Substitutions in a nanobody directed at a ChrR-like cupin domain

Target, a bacterial ChrR-like cupin domain-containing protein: MTDIFMAAMKDGDVVTFHTVETSKQEWEYGGSEGFWLKRLYDRPKAREQTFLMKVDAGAHAESHAHDQTEQIFVVDGTFYDQMRTYNAGDYVLREAGTNHTAGSATGATVLVVYTP

Starting nanobody: QVQLQESGGGLVQAGGSLTLSCAVSGLAVSDLAMGWFRQAPGKEREFVAAIARGDGRTYYTDSVKGRFTISRDNAKNTVFLQMNSLKPEDTAVYYCAAISLPFVVDYADEDWYDYWGQGTQVTVSS

Computed backbone of the complex, before any changes:
Amino acid sequence: MTDIFMAAMKDGDVVTFHTVETSKQEWEYGGSEGFWLKRLYDRPKAREQTFLMKVDAGAHAESHAHDQTEQIFVVDGTFYDQMRTYNAGDYVLREAGTNHTAGSATGATVLVVYTP
Amino acid sequence: QVQLQESGGGLVQAGGSLTLSCAVSGLAVSDLAMGWFRQAPGKEREFVAAIARGDGRTYYTDSVKGRFTISRDNAKNTVFLQMNSLKPEDTAVYYCAAISLPFVVDYADEDWYDYWGQGTQVTVSS
């Protein structure tokens, strides 16, 4: 790739990409003990949210449901729900309203995407 | 579909108390963040109080701290706003609202709330 950057366009207008340098973010408390997050994208009017989630080794969250489609990609470590354990590189989609647990025996980092 | 139904509004004298209720259907109330907003005549709607999903941490606008308490009853799937020491400036239509996204940036920002009730009138006479 050259050093020349070109403007991105949509419908004839100049736009910018949404980018996040996660190495510069701090982990925030994720609402349950041992669960931490780095916010990547929030569009609440569209009911969309994306974040990295770090799960401490041994952390477990009780069964709960979300009113959004939940997509998870395991970036590092192992991550489980009541159905199975997922390894780095694995993907799971859960439909809105599905009850599930979450946790990690080893510790994990996962990408979590919420959409309608 | 999540639906919200407010009740408990009415006419009350200054210094009095009133309890608002918000019945939730379609999802467990513990899986939602819940909030109350109010709109006085001729003013923009403003944040009053919120209760976080899960752990139930509460948030209040400064003008109601110490007077209003938000709470929830998971068995009844209902959120309450206890309003004490009411003042004429508390007169407004009160709206119950819910956030379905799990990780909220700003509970006072209406853009986070994707479900809204119809509103209930609270009138505080001097």
């Amino acid at each position: 790739m050259t050093d020349i950057f070109m403007a991105a366009m949509k419908d004839g207008d100049v736009v910018t990409f949404h980018t996040v340098e996660t190495s510069k973010q701090e982990w925030e408390y994720g609402g349950s003990e041992g669960f931490w997050l780095k916010r990547l994208y929030d569009r609440p009017k569209a009911r969309e949210q994306t974040f990295l989630m770090k799960v401490d080794a041994g952390a477990h969250a009780e069964s709960h449901a979300h009113d959004q489609t939940e997509q998870i990609f395991v970036v590092d470590g192992t991550f489980y729900d009541q159905m199975r354990t997922y390894n780095a590189g694995d993907y799971v989609l859960r439909e809105a309203g599905t009850n599930h647990t979450a946790g990690s025996a080893t510790g994990a980092t996962v990408l979590v995407v919420y959409t309608p | 579909q999540v639906q919200l139904q407010e009740s408990g509004g009415g006419l009350v004298q200054a210094g009095g108390s009133l309890t608002l209720s918000c019945a939730v259907s379609g999802l467990a109330v513990s899986d939602l963040a819940m909030g109350w907003f109010r709109q006085a005549p001729g003013k923009e709607r403003e944040f009053v109080a919120a209760i976080a999903r899960g752990d139930g941490r509460t948030y209040y606008t400064d003008s109601v701290k110490g007077r209003f308490t938000i709470s929830r009853d998971n068995a009844k799937n209902t959120v309450f706003l206890q309003m004490n020491s009411l003042k004429p400036e508390d007169t407004a239509v009160y709206y119950c609202a819910a956030i379905s996204l799990p990780f909220v940036v700003d509970y006072a920002d209406e853009d986070w709330y994707d479900y809204w009730g119809q509103g209930t009138q609270v009138t505080v006479s001097s």

The site included strand residues of the target (L37, R39, D42, R47, Q49, F51, Y114), the helical P44 and K45, and loops around G30 and H64 to Q68. The nanobody engaged it mainly through CDR3. Residues are numbered sequentially along each chain, without an antibody numbering scheme.

The structures and binding effects described here, however plausible, were computed and not measured. Each mutant was made from, and compared with, the best design so far, called the reference.

1. The first mutant combined D31E and F103I. In CDR1, D31 had grazed target H64 and A65. In CDR3, F103 had rested against target G30, L37, Q49 and F51, with backbone hydrogen bonds to R39 and Q49. Predicted binding was greatly reduced, and no reliable pose emerged. Isoleucine may have covered this largely nonpolar patch less well than a flat ring, although D31E could have contributed.

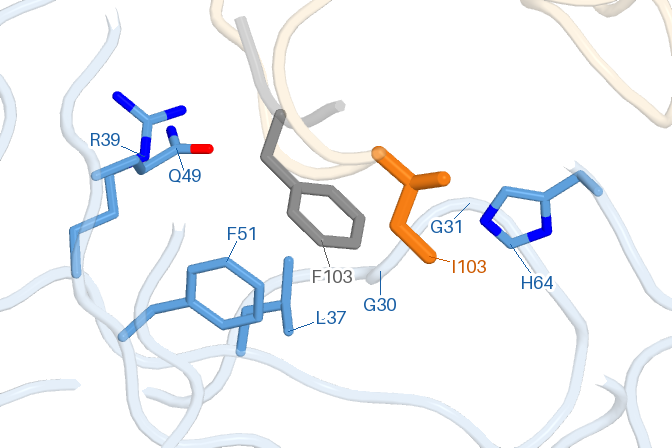
F103I near target L37, R39, Q49 and F51, with the old side chain gray, the new one orange and target residues blue. Each close-up shows one of several predicted models, with close polar atoms joined by dashes; the text counts only contacts that most of the models share.

2. L101D and F103L both altered CDR3. L101 had contacted target P44, R47, E48, Q49 and Q68, and F103 the patch around L37 and F51. The pair was predicted to be strongly deleterious, and the nanobody could not be placed with confidence. Burying a carboxylate near target E48, losing the ring, or both may have been responsible.

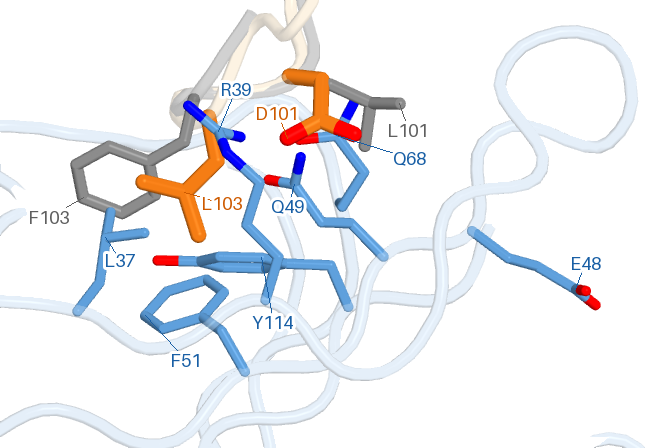
L101D and F103L, overlaid on the reference pose, near target L37, E48, F51 and Q68.

3. F103G removed the side chain lying against target L37 and F51, while D111L replaced a CDR3 residue salt-bridged to target K45. These substitutions were predicted to destabilize the complex severely. No dependable pose remained, and the likely costs of lost packing and a lost ion pair could not be separated.

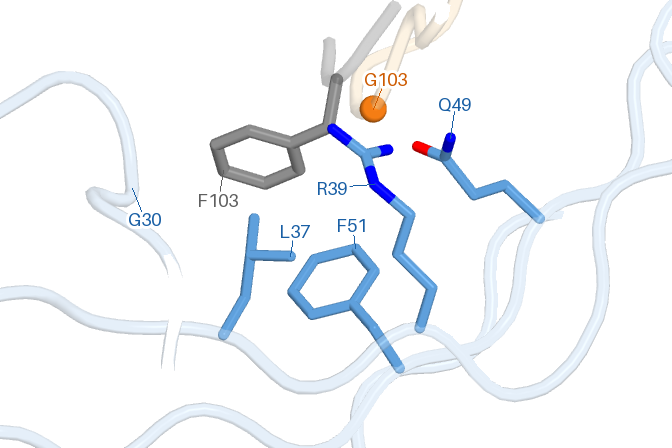
F103G, overlaid on the reference pose, near target G30, L37, R39, Q49 and F51.

4. D31F was paired with D114E. D31 had lain at the edge of target H64 and A65, and D114, in CDR3, had formed a salt bridge with target R47. Predicted binding was reduced, and the pose became uncertain. Glutamate kept the charge, so its extra length or the added bulk at position 31 may have fitted poorly.

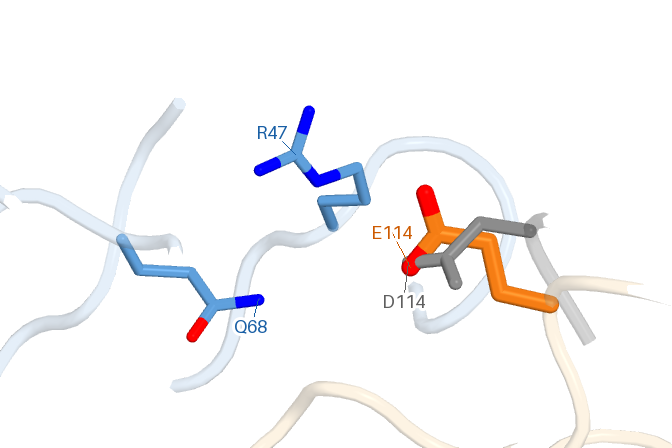
D114E beside target R47 and Q68.

5. V104E and W112G came next, both in CDR3. V104 had brushed target R39, whereas W112 had leaned on target D42 and P44. The combination was predicted to weaken binding greatly and gave no trustworthy pose. Losing the broad indole surface was a plausible cause, though V104E may also have mattered.

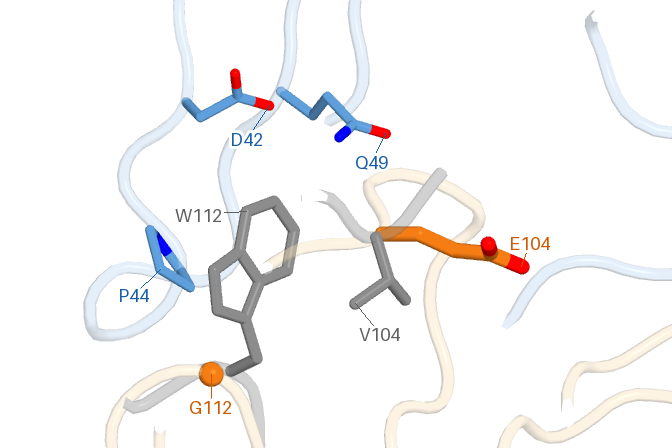
V104E and W112G, overlaid on the reference pose, near target D42, P44 and Q49.

6. D31S alone changed the residue that lightly touched target H64 and A65. Predicted binding was essentially unchanged, and the substitution was not kept. Serine made the same marginal contacts, while nanobody S100 lost its packing against target D67. The charge at position 31 apparently contributed little.

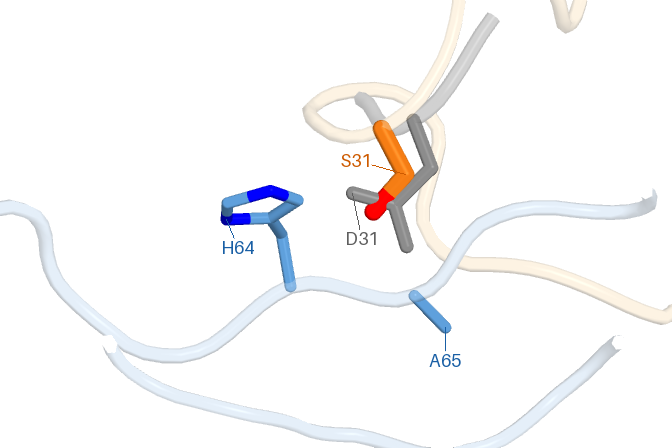
D31S beside target H64 and A65.

7. A52S added a hydroxyl to a CDR2 residue with no persistent target contact. It was predicted to be neutral and was not retained. Serine likewise made no lasting contact. Nanobody D31 and P102 gained packing against target A65 and H66, respectively, without evident benefit.

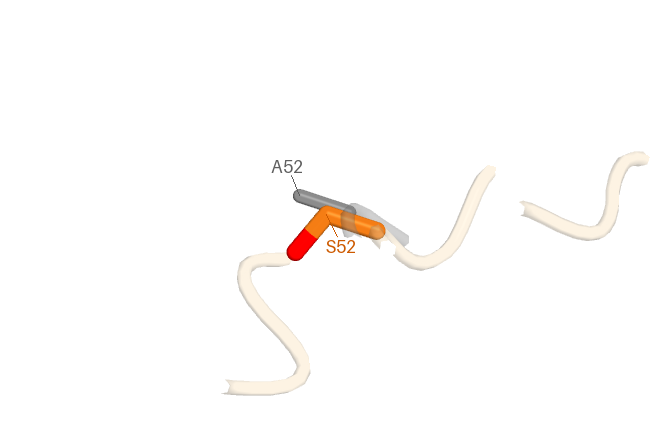
A52S, with no target residue close enough to be drawn.

8. V104Q replaced the valine that had only skimmed target R39. Predicted binding was reduced, and no reliable pose was found. So slight a contact did not explain the loss; the branched valine may have helped hold CDR3 in shape.

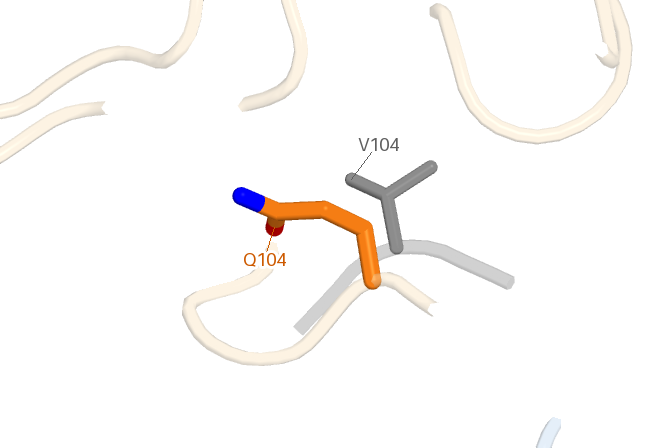
V104Q, with no target residue near enough to show.

9. P102G and F103A trimmed adjacent CDR3 residues. P102 had rested on target Y114, and F103 on the surface around L37 and F51. The mutant was predicted to be highly deleterious, and its placement was uncertain. A more flexible backbone and a smaller nonpolar surface were both possible causes. The starting design remained the reference.

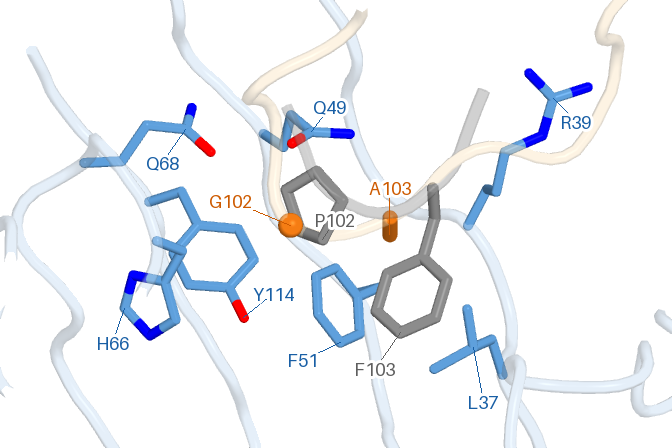
P102G and F103A near target L37, F51, H66 and Y114.

10. D31S, at the margin of target H64 and A65, was combined with V105R, at a CDR3 position that had contacted target R39. Predicted binding was improved, and this mutant became the reference. R105 still lay against R39, despite their like charges, and formed a salt bridge with target D42. Nanobody D55, P102 and Y115 gained packing against target Y29, F51 and D67, respectively. Because D31S alone had been neutral, the gain probably came from V105R, whose ion pair may have outweighed the repulsion.

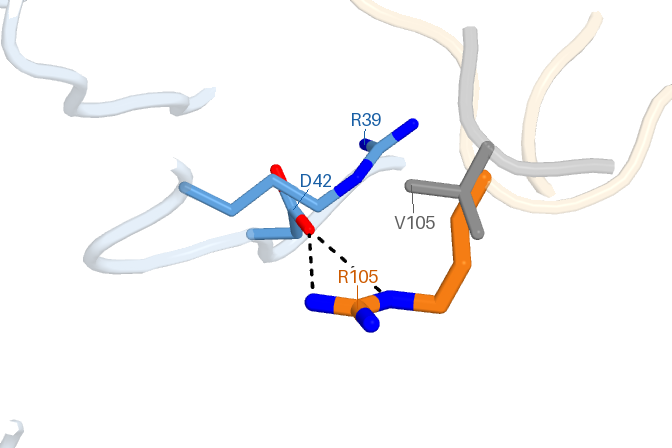
V105R beside target R39 and D42.

11. P102M and F103D were introduced into this reference, where P102 contacted target F51 and Y114, and F103 contacted target E28, L37, R39 and F51. They were predicted to destabilize the complex greatly and were discarded. No pose was dependable, but placing a charge on nonpolar surface and releasing the proline's constraint were both plausible costs.

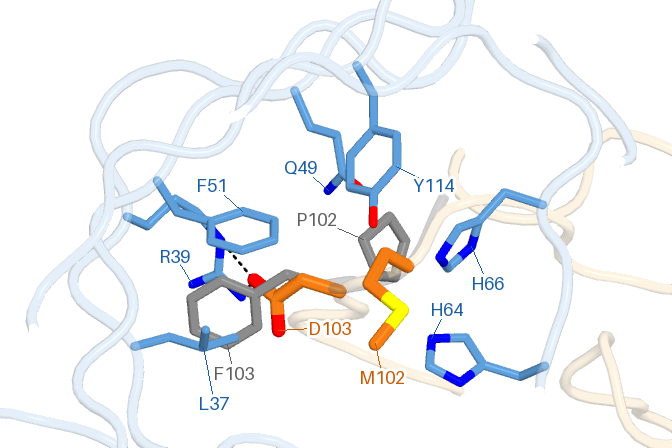
P102M and F103D near target L37, R39, F51 and Y114.

12. R53Y was combined with I99S. R53, in CDR2, had scarcely reached target H66, and I99, in CDR3, had made no consistent contact. The pair was predicted to strengthen binding and was carried forward. Y53 settled against H66, and S99 hydrogen-bonded to target R47. R47 also gained a hydrogen bond with nanobody S100 and a backbone hydrogen bond with nanobody D111. Nanobody F103 reached target M53, while P102 lost contact with target F51. Aromatic packing and the richer polar network could each have helped; neither substitution was tested alone.

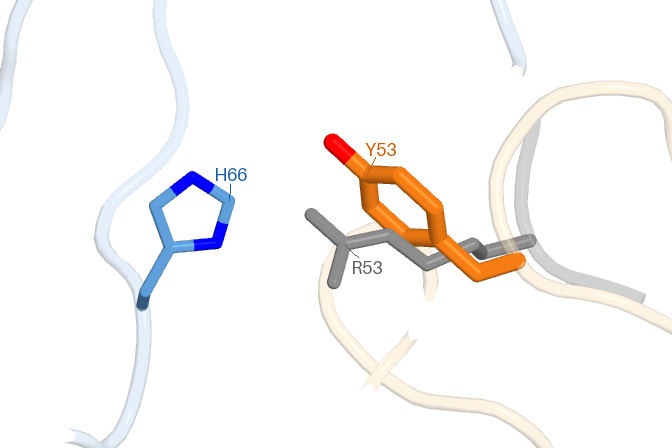
R53Y beside target H66.

13. P102I and F103D replaced the proline on target Y114 and the ring now lying against target G30, L37, F51 and M53. Predicted binding was sharply reduced, so the reference stood. I102 contacted target H66 and Y114. D103 kept contact with target L37 and formed a salt bridge with R39, but no longer reached G30, F51 or M53. Nanobody S100 lost its hydrogen bond to target Q68, and L101 its packing against target E48 and Q68. The new ion pair apparently could not offset these losses.

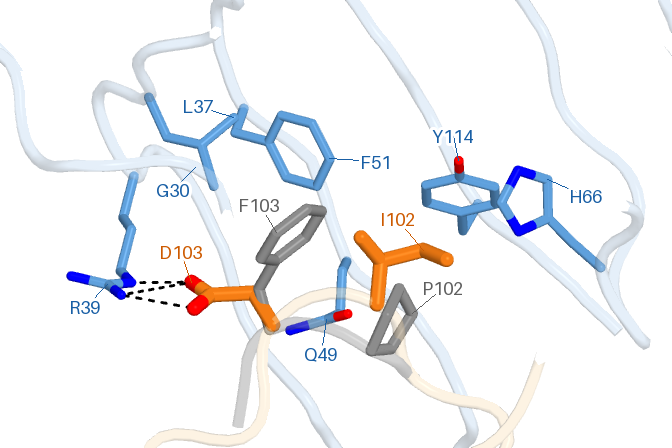
P102I and F103D near target L37, R39, F51, H66 and Y114.

14. G54I was paired with D111N. G54, in CDR2, had grazed target G31; D111 had made a salt bridge with target K45 and a backbone hydrogen bond with R47. The mutant was predicted to be deleterious and was set aside. I54 still only grazed G31, while N111 stayed against K45 but lost both polar interactions. Hydrogen bonds from nanobody S31, S99 and S100 to target A65, R47 and Q68, respectively, also disappeared. These losses suggested a role for D111, although G54I could not be excluded.

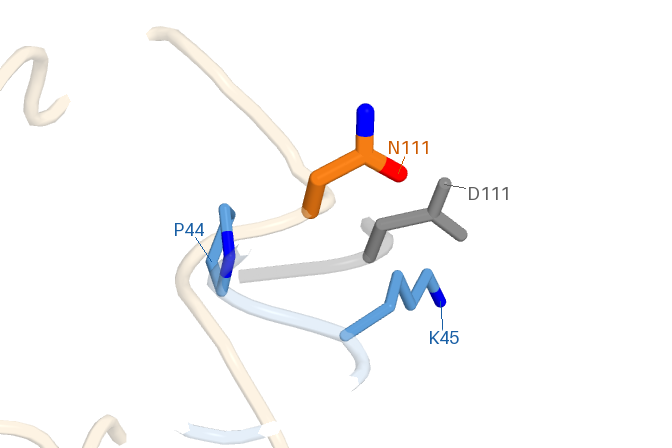
D111N beside target P44 and K45.

15. D114N neutralized the aspartate that had been salt-bridged to target R47. The substitution was predicted to be beneficial and was retained. N114 remained against R47 and hydrogen-bonded to it, and nanobody L101 gained contact with target Y114. The charge thus appeared dispensable, and an amide of similar size may have better suited the hydrogen-bond network around R47.

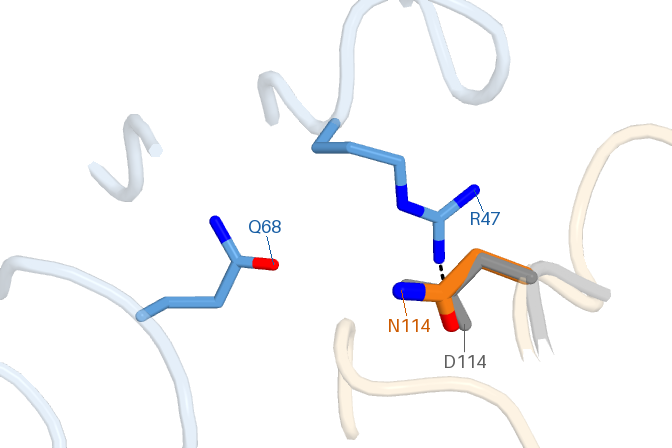
D114N beside target R47 and Q68.

The best design carried D31S, R53Y, I99S, V105R and D114N. Its predicted binding was greatly improved over the start, and its interface was modelled with confidence.

Final nanobody: QVQLQESGGGLVQAGGSLTLSCAVSGLAVSSLAMGWFRQAPGKEREFVAAIAYGDGRTYYTDSVKGRFTISRDNAKNTVFLQMNSLKPEDTAVYYCAASSLPFVRDYADEDWYNYWGQGTQVTVSS

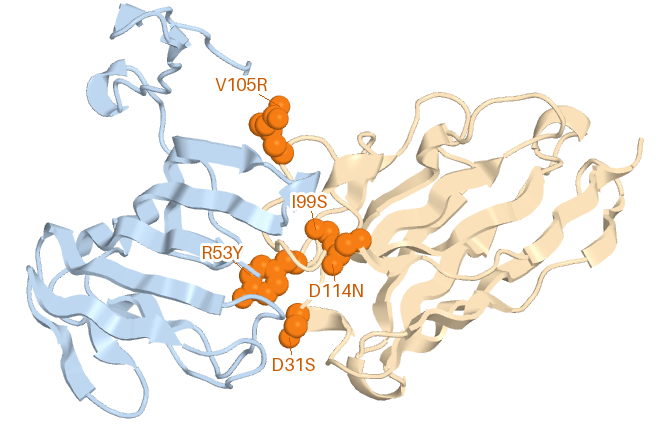
The final complex, with the target pale blue, the nanobody pale orange and side chains that differ from the start as orange spheres.

Overall, the predictions favored a nonpolar CDR3 core: L101 between target P44 and Q68, P102 on target Y114, F103 over target L37, F51 and M53, and W112 against target D42 and P44. Every mutant that altered this core had far weaker predicted binding, although each carried two substitutions.

Around the core, the predictions favored arginine at 105 to pair with target D42, and short, neutral polar side chains at 99, 100 and 114 to hydrogen-bond with target R47. They also supported an aromatic residue at 53 against target H66 and aspartate at 111 near target K45. The evidence for 53, 99 and 111 came only from paired substitutions, and that for 100 only from contacts. The changes to avoid, on these predictions, were shrinking or charging the core, replacing V104 with a longer polar residue, and trading the packing of F103 for a salt bridge.